Substitutions in a minibinder against a lipocalin-like protein

The target is a lipocalin-like domain-containing protein from Capnocytophaga: MKKIVSLLVAALVLSCSKNDCNCKEEKNDTPKSVLLGTWKITKKVENGEIKELYNDCDANETFVFQEKEAINESFKKGKFNPYDNKLECRSQKEVYPTYEYKKEENKLYLEIEVKGKTYMMPQKITLENNNTQLTIYHNYDAENNYKVYTKQK

The starting binder is a 93-residue minibinder: LSLNLKMEPGDSPSKVLEKQLKEVLKKVDPNTSYEAYEEAFRQYFDAMAKKSGLPDEVKDLKEEFFKLMEKFKRRDQSFKQLIELMIEVLEND

This is the structural model for those sequences.
């Protein structure tokens, strides 16, 4: 009977994943874990100026971080539809096959392919408000072009 | 703005471009626009194609450079960041 305890512990670890319950012991405490989920744009700054979001296609932007992939969905103004008086918003998705978050450097690295080889494109990021507010700097040396995202439930 | 091609006999186009990008990196700042350099680089690649005797290699290099530029523009990444990554690409070539 004594050896069955080892098998039960292994089975409990497998079955007590973050999928089933609030299991304390299974939590993957990696740098990536604070990013996992869906983030919606709440602020855009260009050349030090706050840009209006709430009446533009840009307000729909999301950034989704999964275990392996990161997905940025943005929206571009399409053609004005004169028949229903609505501006079309066209989705544009960028899928990054992998990403890395180096907390010590405040950097997000997004995978791209150049000449058949893989490279990591760096961006400065900060996390605030108990990891519910993500700032991504498009020009990390100047900090005057950035987007702020809020984590979605 | 113009870029002065510095190419010696036997120089590889990719090594020449790498050196040029390192010189540009010294002069650009985070707010440098793509428009300030885009036409200058088009003319630079044209000059390199004529001088190198390797027009296909220069064409491929030009296509990769501008393809990367369009990717960076779409993401609102700076021209400076494009230059930095392209240097890394060429160093790994």
């Amino acid at each position: 009977m004594k050896k069955i305890v080892s098998l039960l512990v292994a089975a409990l670890v497998l079955s007590c994943s973050k999928n089933d319950c609030n299991c304390k012991e299974e939590k993957n405490d990696t740098p990536k874990s604070v990013l996992l989920g869906t983030w919606k744009i709440t602020k855009k700054v260009e050349n030090g100026e706050i840009k209006e979001l709430y009446n533009d296609c840009d307000a729909n932007e999301t950034f989704v971080f999964q275990e392996k992939e990161a997905i940025n969905e943005s929206f571009k103004k399409g053609k004005f539809n004169p028949y229903d008086n609505k501006l079309e918003c066209r989705s544009q998705k960028e899928v990054y096959p992998t990403y890395e978050y180096k907390k010590e450097e405040n950097k997000l690295y997004l995978e791209i392919e150049v000449k058949g080889k893989t490279y990591m494109m760096p961006q400065k990021i900060t996390l605030e408000n108990n990891n519910t507010q993500l700032t991504i700097y498009h020009n990390y040396d100047a900090e005057n072009n950035y987007k702020v995202y809020t984590k979605q439930k | 703005l113009s870029l002065n091609l510095k190419m010696e006999p036997g120089d590889s186009p990719s090594k020449v471009l790498e050196k040029q990008l390192k010189e540009v990196l010294k002069k650009v700042d985070p707010n440098t626009s793509y428009e300030a350099y885009e036409e200058a680089f088009r003319q630079y690649f044209d000059a390199m194609a004529k001088k190198s005797g390797l027009p296909d290699e220069v064409k491929d290099l030009k296509e990769e450079f501008f393809k990367l530029m369009e990717k960076f523009k779409r993401r609102d990444q700076s021209f400076k960041q494009l230059i930095e990554l392209m240097i890394e690409v060429l160093e790994n070539d």

The site we are looking at mixes two characters. Strands of the target offer a greasy patch, with Leu110, Ile112, Val114 and Met121, alongside the aromatic rings of Tyr96 and Tyr119. Around it sit charges: Glu94 on one strand, Lys115 and Lys117 near another, and Lys147. A loop running from His138 to Asn144 adds polar groups and one more acid, Asp141. The binder meets this surface with its third and fourth helices, the loop between them, and a separate loop around Pro30 and Asn31.

Every structure and every verdict here is computed, with no experiment behind it, so whether any of these designs really binds is unknown. In each round, substitutions are made on the best design so far, which I call the template.

1. Round one makes two substitutions in the binder's first contact loop, proline 30 to glycine and asparagine 31 to glutamine. The pair comes out ahead in the prediction, and both changes enter the template. Pro30 had a backbone hydrogen bond to the target's Asn139 and rested against Asp141 and Ala142; Gly30 only grazes Tyr140 and Asp141. Asn31 gives up a hydrogen bond to Asn144, while Gln31 lies against Tyr140 and Ala142. Local contacts alone do not explain the gain. Elsewhere, the binder's Phe72 and Arg75 now reach Ile112, which may help.

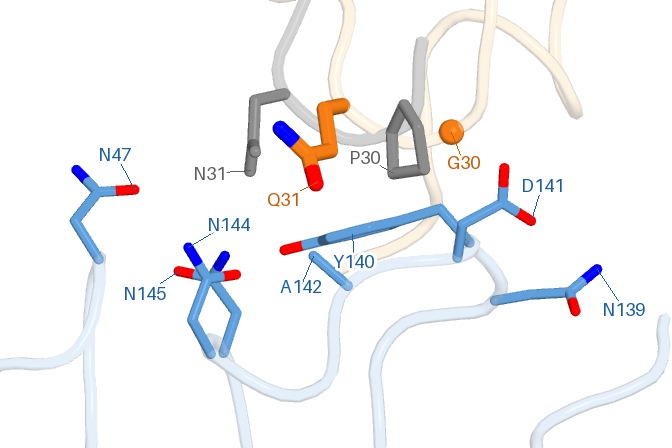
Proline 30 to glycine and asparagine 31 to glutamine, near target residues Asn139, Tyr140, Asp141, Ala142 and Asn144; old side chains are gray, new ones orange, and target residues blue. Each close-up shows one of several predicted models, with close polar atoms joined by dashes; only those that persist from model to model count as bonds in the text.

2. Round two combines arginine 75 to valine on helix 3 with valine 89 to phenylalanine and asparagine 92 to tyrosine on helix 4. The trio is computed to be strongly unfavorable, and the template stays as it was. Arg75 had a salt bridge with the target's Glu94 and contacts with Tyr96 and Ile112; Val75 keeps Tyr96 and adds Met121. Phe89 trades Tyr119 for Lys115 and still meets Val114, while Tyr92 has no lasting contact. The whole binder also shifts. A likely factor is that valine has no charge to offer Glu94, though three changes came together.

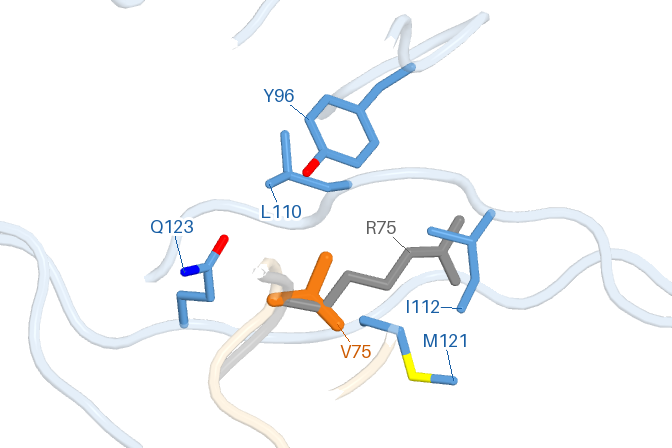
Arginine 75 to valine, with the old binder laid onto the new pose, near target residues Tyr96, Leu110, Ile112, Met121 and Gln123.

3. Round three tries glycine 30 to alanine, glutamine 31 to asparagine and glutamine 77 to glycine, the last in the loop between helices 3 and 4. Predicted affinity falls sharply, and none of the three is kept. Ala30 touches only Asn139, and lightly. Asn31 finds no stable partner here, where Gln31 had met Tyr140 and Ala142. At 77, a hydrogen bond to the target's Gln123 disappears, presumably because glycine has no side chain to make it. The binder's Phe72 also loses Ile112, so the damage cannot be pinned on one position.

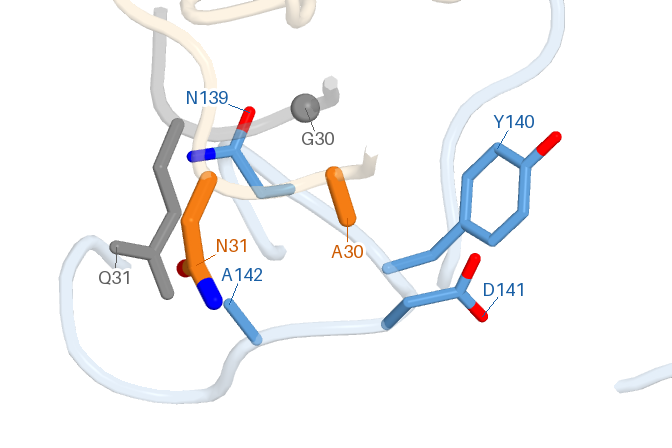
Glycine 30 to alanine and glutamine 31 to asparagine, near target residues Asn139, Tyr140, Asp141 and Ala142.

4. Round four brings glutamate 64 to glutamine and lysine 71 to histidine on helix 3, plus glutamate 88 to alanine on helix 4. Together they are predicted to destabilize the complex, and the template is unchanged. Glu64 had a salt bridge with the target's Lys115; neutral Gln64 cannot form one, and turns to Lys117 and Tyr119 instead. The neighboring Glu63 picks up Lys115. His71 still rests against Ile112, but Ala88 loses Tyr119. The pose moves as well, so the share of each change stays open.

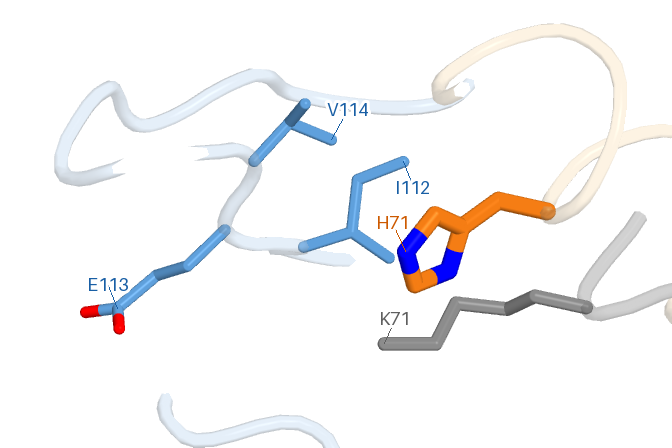
Lysine 71 to histidine, near target residues Ile112, Glu113 and Val114.

5. Round five pairs glutamine 31 to asparagine with glutamine 77 to leucine. This combination is favored by the calculation, and both substitutions join the template, which returns position 31 to its original residue. Asn31 now hydrogen-bonds to the target's Asn144, replacing the contacts Gln31 had with Tyr140 and Ala142. Leu77 gives up the hydrogen bond to Gln123 but lies against both Gln123 and Met121. A nonpolar side chain plausibly suits Met121 better than a polar one, though the round does not separate the two changes.

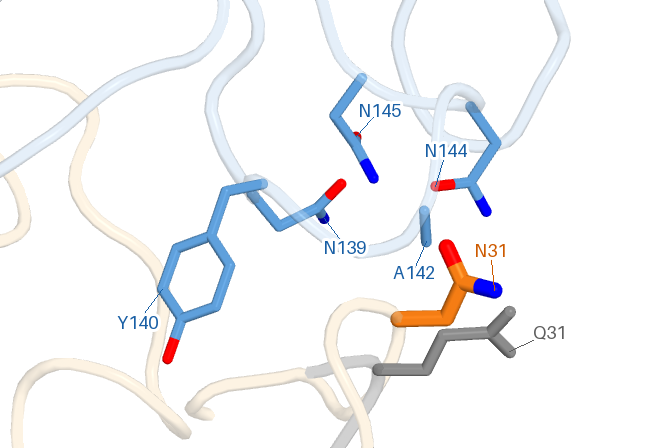
Glutamine 31 to asparagine, near target residues Asn139, Tyr140, Ala142 and Asn144.

6. Round six changes the far helix and its end: glutamine 81 to alanine, glutamate 88 to aspartate and aspartate 93 to proline. The prediction is essentially level, so the template stands. Ala81 keeps Tyr140 but drops a side-chain hydrogen bond to the backbone of the target's Pro122. Asp88 exchanges its packing against Tyr119 for a hydrogen bond to the same residue. Pro93 cannot carry the charge that paired with Lys115, and that salt bridge goes. As a set, these losses appear either minor or offset.

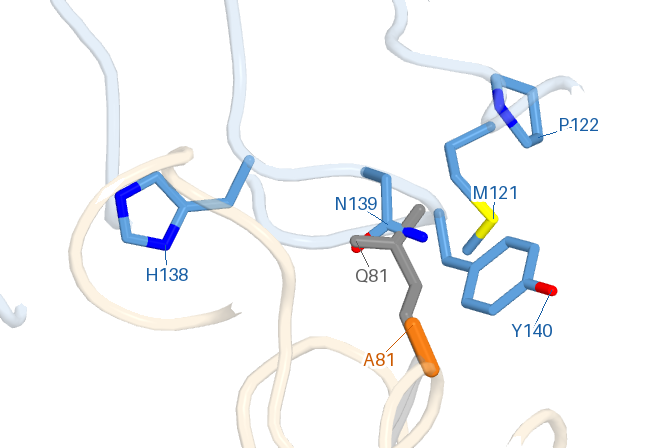
Glutamine 81 to alanine, near target residues Met121, Pro122, His138, Asn139 and Tyr140.

7. Round seven makes two neighboring substitutions on helix 3, phenylalanine 72 to tryptophan and arginine 75 to glycine. The pair is heavily disfavored by the calculation and is not carried forward. Phe72 sat against the target's Ile112 and Met121; Trp72 ends up beside Tyr140. Arg75 loses its salt bridge with Glu94, and Gly75 makes only backbone hydrogen bonds, to Gln123 and Asn139. As with valine in round two, the missing positive charge is a reasonable suspect, but the pose shifts and both positions changed.

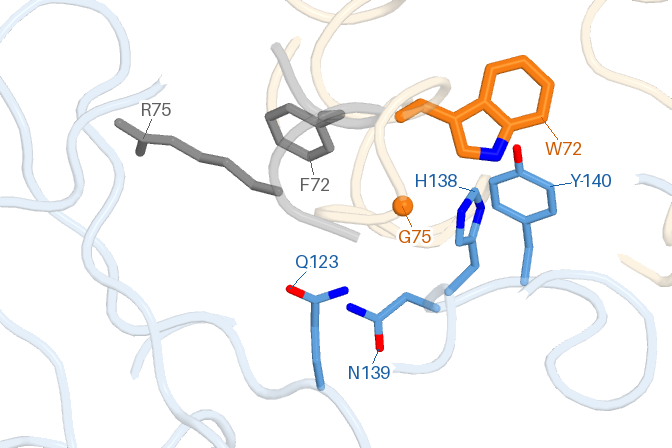
Phenylalanine 72 to tryptophan and arginine 75 to glycine, with the old binder laid onto the new pose, near target residues Gln123, His138, Asn139 and Tyr140.

8. Round eight substitutes glutamate 64 to lysine, aspartate 76 to glutamate and leucine 85 to isoleucine. The outcome is a large predicted loss, and the template holds. Glu64 had bridged the target's Lys115; Lys64 has no lasting contact, as one might expect when two positive charges face each other. Glu76 keeps the salt bridge with Lys147 but loses a backbone hydrogen bond to Gln123, gaining one to Asn139. Ile85 stays on Tyr119 and trades Met121 for Val114. The pose shifts, and no single change can be blamed.

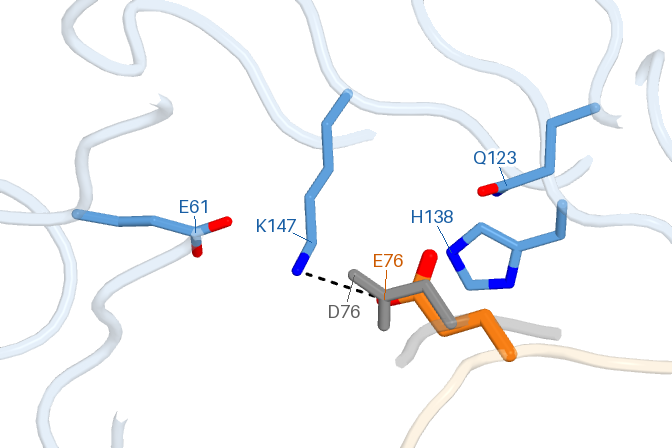
Aspartate 76 to glutamate, near target residues Glu61, Gln123, His138 and Lys147.

9. Round nine puts two substitutions on helix 4, lysine 80 to valine and asparagine 92 to glutamine. Predicted affinity hardly moves, and neither change is adopted. Val80 has no charge, so the salt bridge from Lys80 to the target's Asp141 is gone. Gln92, with its longer side chain, hydrogen-bonds to Lys117 and Tyr119, which Asn92 only brushed. The gain may balance the loss, or both may matter little; the round cannot tell us which.

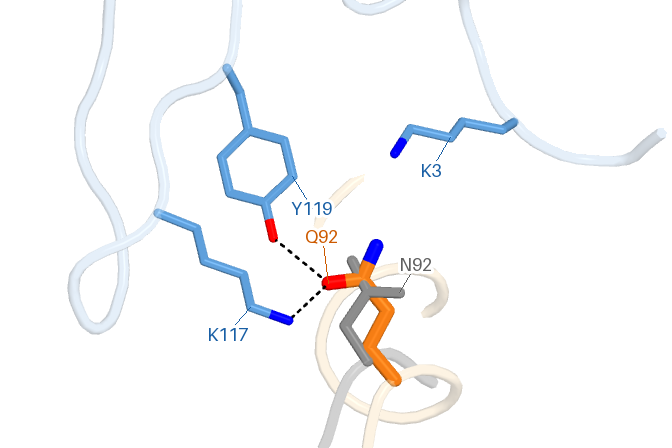
Asparagine 92 to glutamine, near target residues Lys3, Lys117 and Tyr119.

10. Round ten joins asparagine 31 to phenylalanine, valine 89 to alanine and aspartate 93 to glutamate. It falls far behind in the prediction, leaving the template in place. Phe31 rests against Asp141 and cannot replace the side-chain hydrogen bond Asn31 made to the target's Asn144. Ala89 still meets Val114 and Tyr119, and Glu93 still bridges Lys115. The visible local loss is therefore at 31, but Gly30's backbone hydrogen bond to Asn139 also vanishes, and the contacts do not fully account for so large a drop.

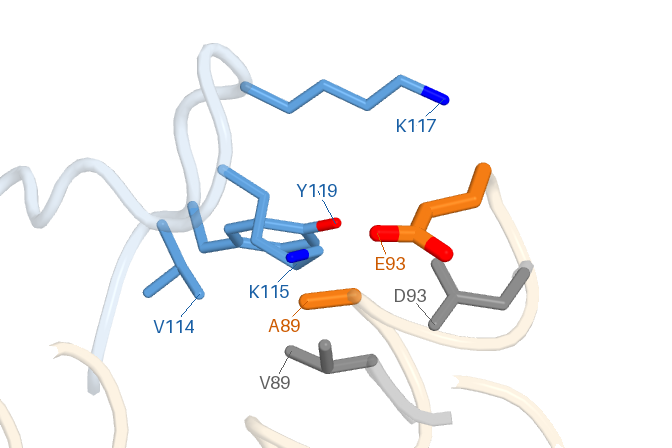
Valine 89 to alanine and aspartate 93 to glutamate, near target residues Val114, Lys115, Lys117 and Tyr119.

11. Round eleven takes asparagine 31 to glycine, arginine 74 to lysine and glutamine 81 to asparagine. The three are predicted to destabilize the complex severely, and the template does not change. Gly31, without a side chain, loses the target's Asn144. Lys74 preserves the salt bridge with Glu94 but no longer lies along Gln92 and Glu94. Asn81, shorter than glutamine, drops the hydrogen bond to the backbone of Pro122 and only skims His138 and Tyr140. Which loss weighs most is unresolved.

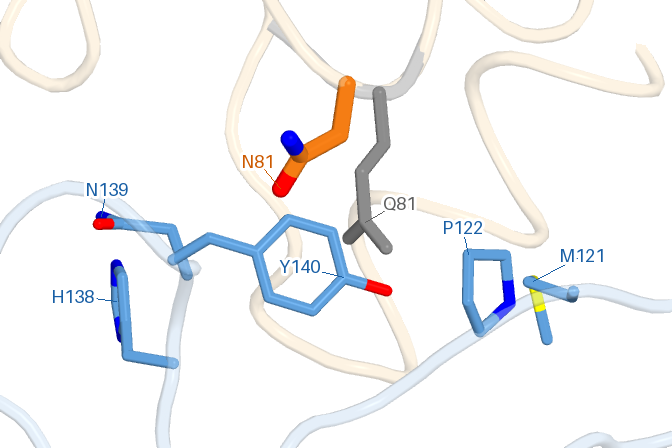
Glutamine 81 to asparagine, near target residues Met121, Pro122, His138, Asn139 and Tyr140.

12. Round twelve introduces three lysines: phenylalanine 72 to lysine, glutamate 84 to lysine and glutamate 88 to lysine. The set is computed to be deeply unfavorable, and the template is retained. In it, Phe72 meets the target's Ile112 and Met121, Glu84 hydrogen-bonds to Tyr140, and Glu88 lies on Tyr119. For the variant, the prediction does not settle on a trustworthy placement, so there are no new contacts to compare. A charged lysine facing Ile112 and Met121 is a plausible part of the trouble.

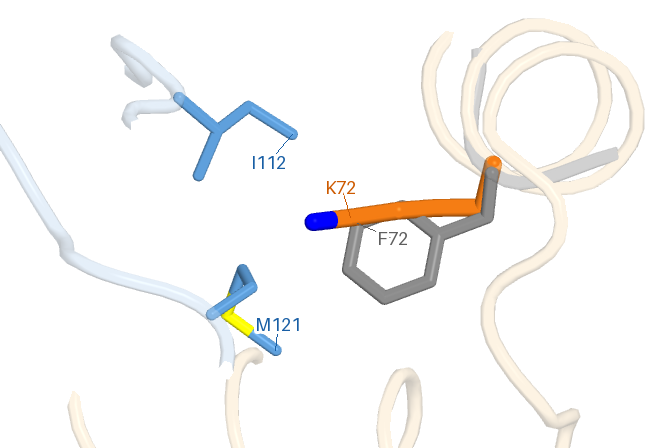
Phenylalanine 72 to lysine, laid onto the earlier design's pose, near target residues Ile112 and Met121.

13. Round thirteen tests phenylalanine 72 to lysine again, now with aspartate 76 to asparagine and glutamate 84 to asparagine. Again predicted affinity drops a long way, and nothing is carried forward. Once more the binder has no dependable modelled position. What is at stake is clear from the template: Phe72 on Ile112 and Met121, Asp76 in a salt bridge with the target's Lys147, and Glu84 bonded to Tyr140. Neutral Asn76 cannot keep that salt bridge. Lysine at 72 is common to this round and the previous one, but position 84 also changes in both.

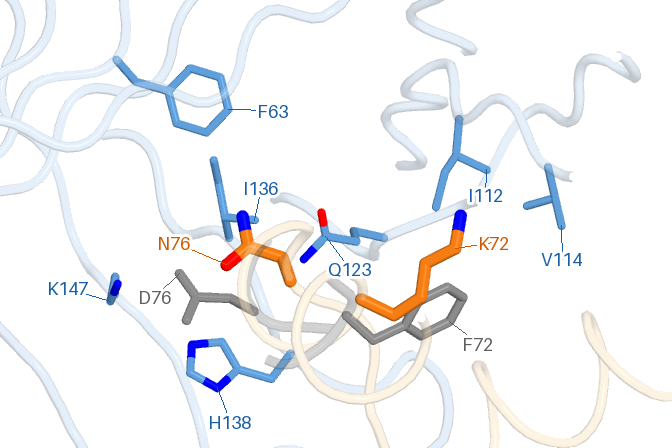
Aspartate 76 to asparagine and phenylalanine 72 to lysine, laid onto the earlier design's pose, near target residues Ile112, Met121's neighbor Gln123, His138 and Lys147.

14. Round fourteen pairs glutamate 18 to leucine on helix 1 with glutamate 84 to phenylalanine on helix 4. The result comes out behind in the prediction, and the template remains. Position 18 has no lasting target contact before or after. Phe84 swaps a hydrogen bond to the target's Tyr140 for packing against the same ring, which looks like a fair exchange on paper. Backbone hydrogen bonds from Gly30 to Asn139 and from Asp76 to Gln123 are lost elsewhere, but the contacts give no firm explanation.

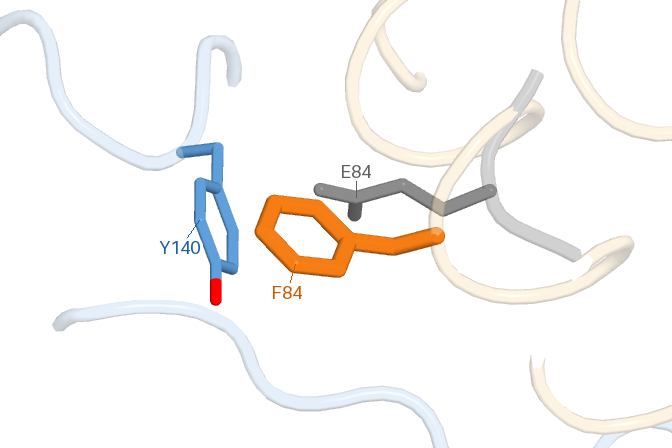
Glutamate 84 to phenylalanine, near target residue Tyr140.

15. Round fifteen combines glutamate 64 to aspartate, leucine 77 to phenylalanine and glutamate 88 to aspartate. The trio is predicted to stabilize the complex, and all three enter the template. Asp64 keeps the salt bridge with the target's Lys115. Phe77 holds Met121 and Gln123 and extends to Leu110 and Ile112. Asp88 stays on Tyr119, adding a hydrogen bond there and a salt bridge with Lys117. The larger nonpolar surface at 77 probably contributes, but the credit is shared among three changes.

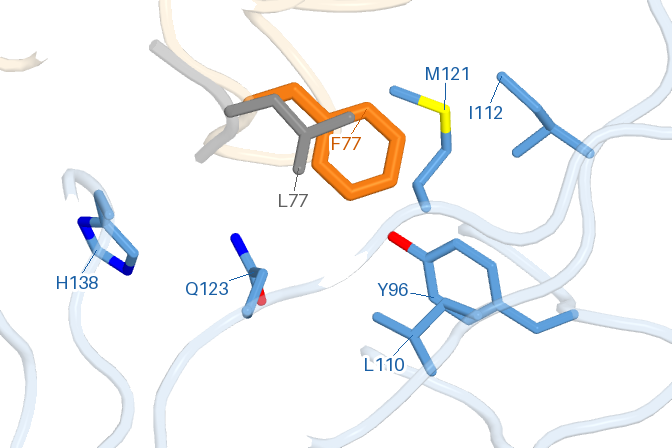
Leucine 77 to phenylalanine, near target residues Tyr96, Leu110, Ile112, Met121, Gln123 and His138.

16. Round sixteen places two aromatics, asparagine 31 to tyrosine and aspartate 76 to phenylalanine. They are strongly disfavored by the calculation, and the template is kept. Asn31 had hydrogen bonds to the target's Asn139 and Asn144; Tyr31 sits against Tyr140 instead, with a backbone hydrogen bond to it. Phe76 gathers contacts with Tyr137, His138, Tyr146 and Lys147, yet it has no charge to pair with Lys147. Losing that salt bridge is a likely cost, although the pose shifts and the two changes are not separated.

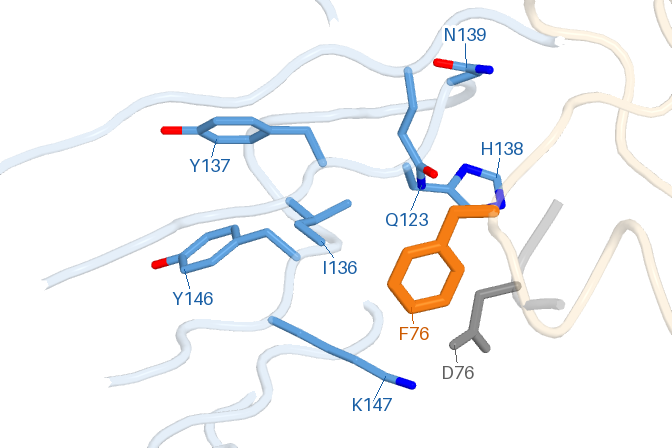
Aspartate 76 to phenylalanine, near target residues Gln123, Tyr137, His138, Asn139, Tyr146 and Lys147.

The best design overall is therefore the template from round fifteen, predicted to be far better than the start. It differs at four positions: glycine 30, aspartate 64, phenylalanine 77 and aspartate 88. Position 31 left asparagine and came back to it.

The best design: LSLNLKMEPGDSPSKVLEKQLKEVLKKVDGNTSYEAYEEAFRQYFDAMAKKSGLPDEVKDLKEDFFKLMEKFKRRDFSFKQLIELMIDVLEND

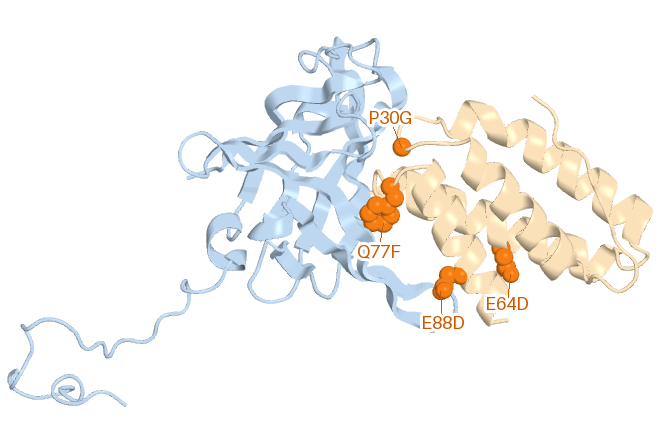
The whole final complex, with the target in pale blue, the binder in pale orange, and the side chains that differ from the start as orange spheres.

So what does this target want from a binder? The predictions favor a nonpolar core on the strand patch: phenylalanine at 72, over Ile112 and Met121, and a large nonpolar residue at 77, where leucine and then phenylalanine each arrive in winning combinations. Lysine at 72 and glycine at 77 appear only in heavily losing ones.

Around that core, the predictions favor matched charge. Arginines at 74 and 75 face Glu94, and every round that replaces either one loses badly. An acid at 64 suits Lys115, with aspartate in the best design and glutamine or lysine in losing sets. Aspartate at 76 pairs with Lys147; glutamate, asparagine and phenylalanine there all sit in large losses, and glutamate fails even with the salt bridge intact. At 88, aspartate is level in one set and ahead in another, while alanine and lysine fall in losing ones.

Not every charge pair earns its place. The salt bridges from Lys80 and Asp93 can each vanish in a round that ends level. In the first loop, the best design has glycine at 30 and asparagine at 31, but glutamine at 31 also appears in a winning pair, so that preference is loose; phenylalanine, glycine and tyrosine at 31 are best avoided. Nearly all these changes were made in company, so treat each preference as a computed lead to test one substitution at a time.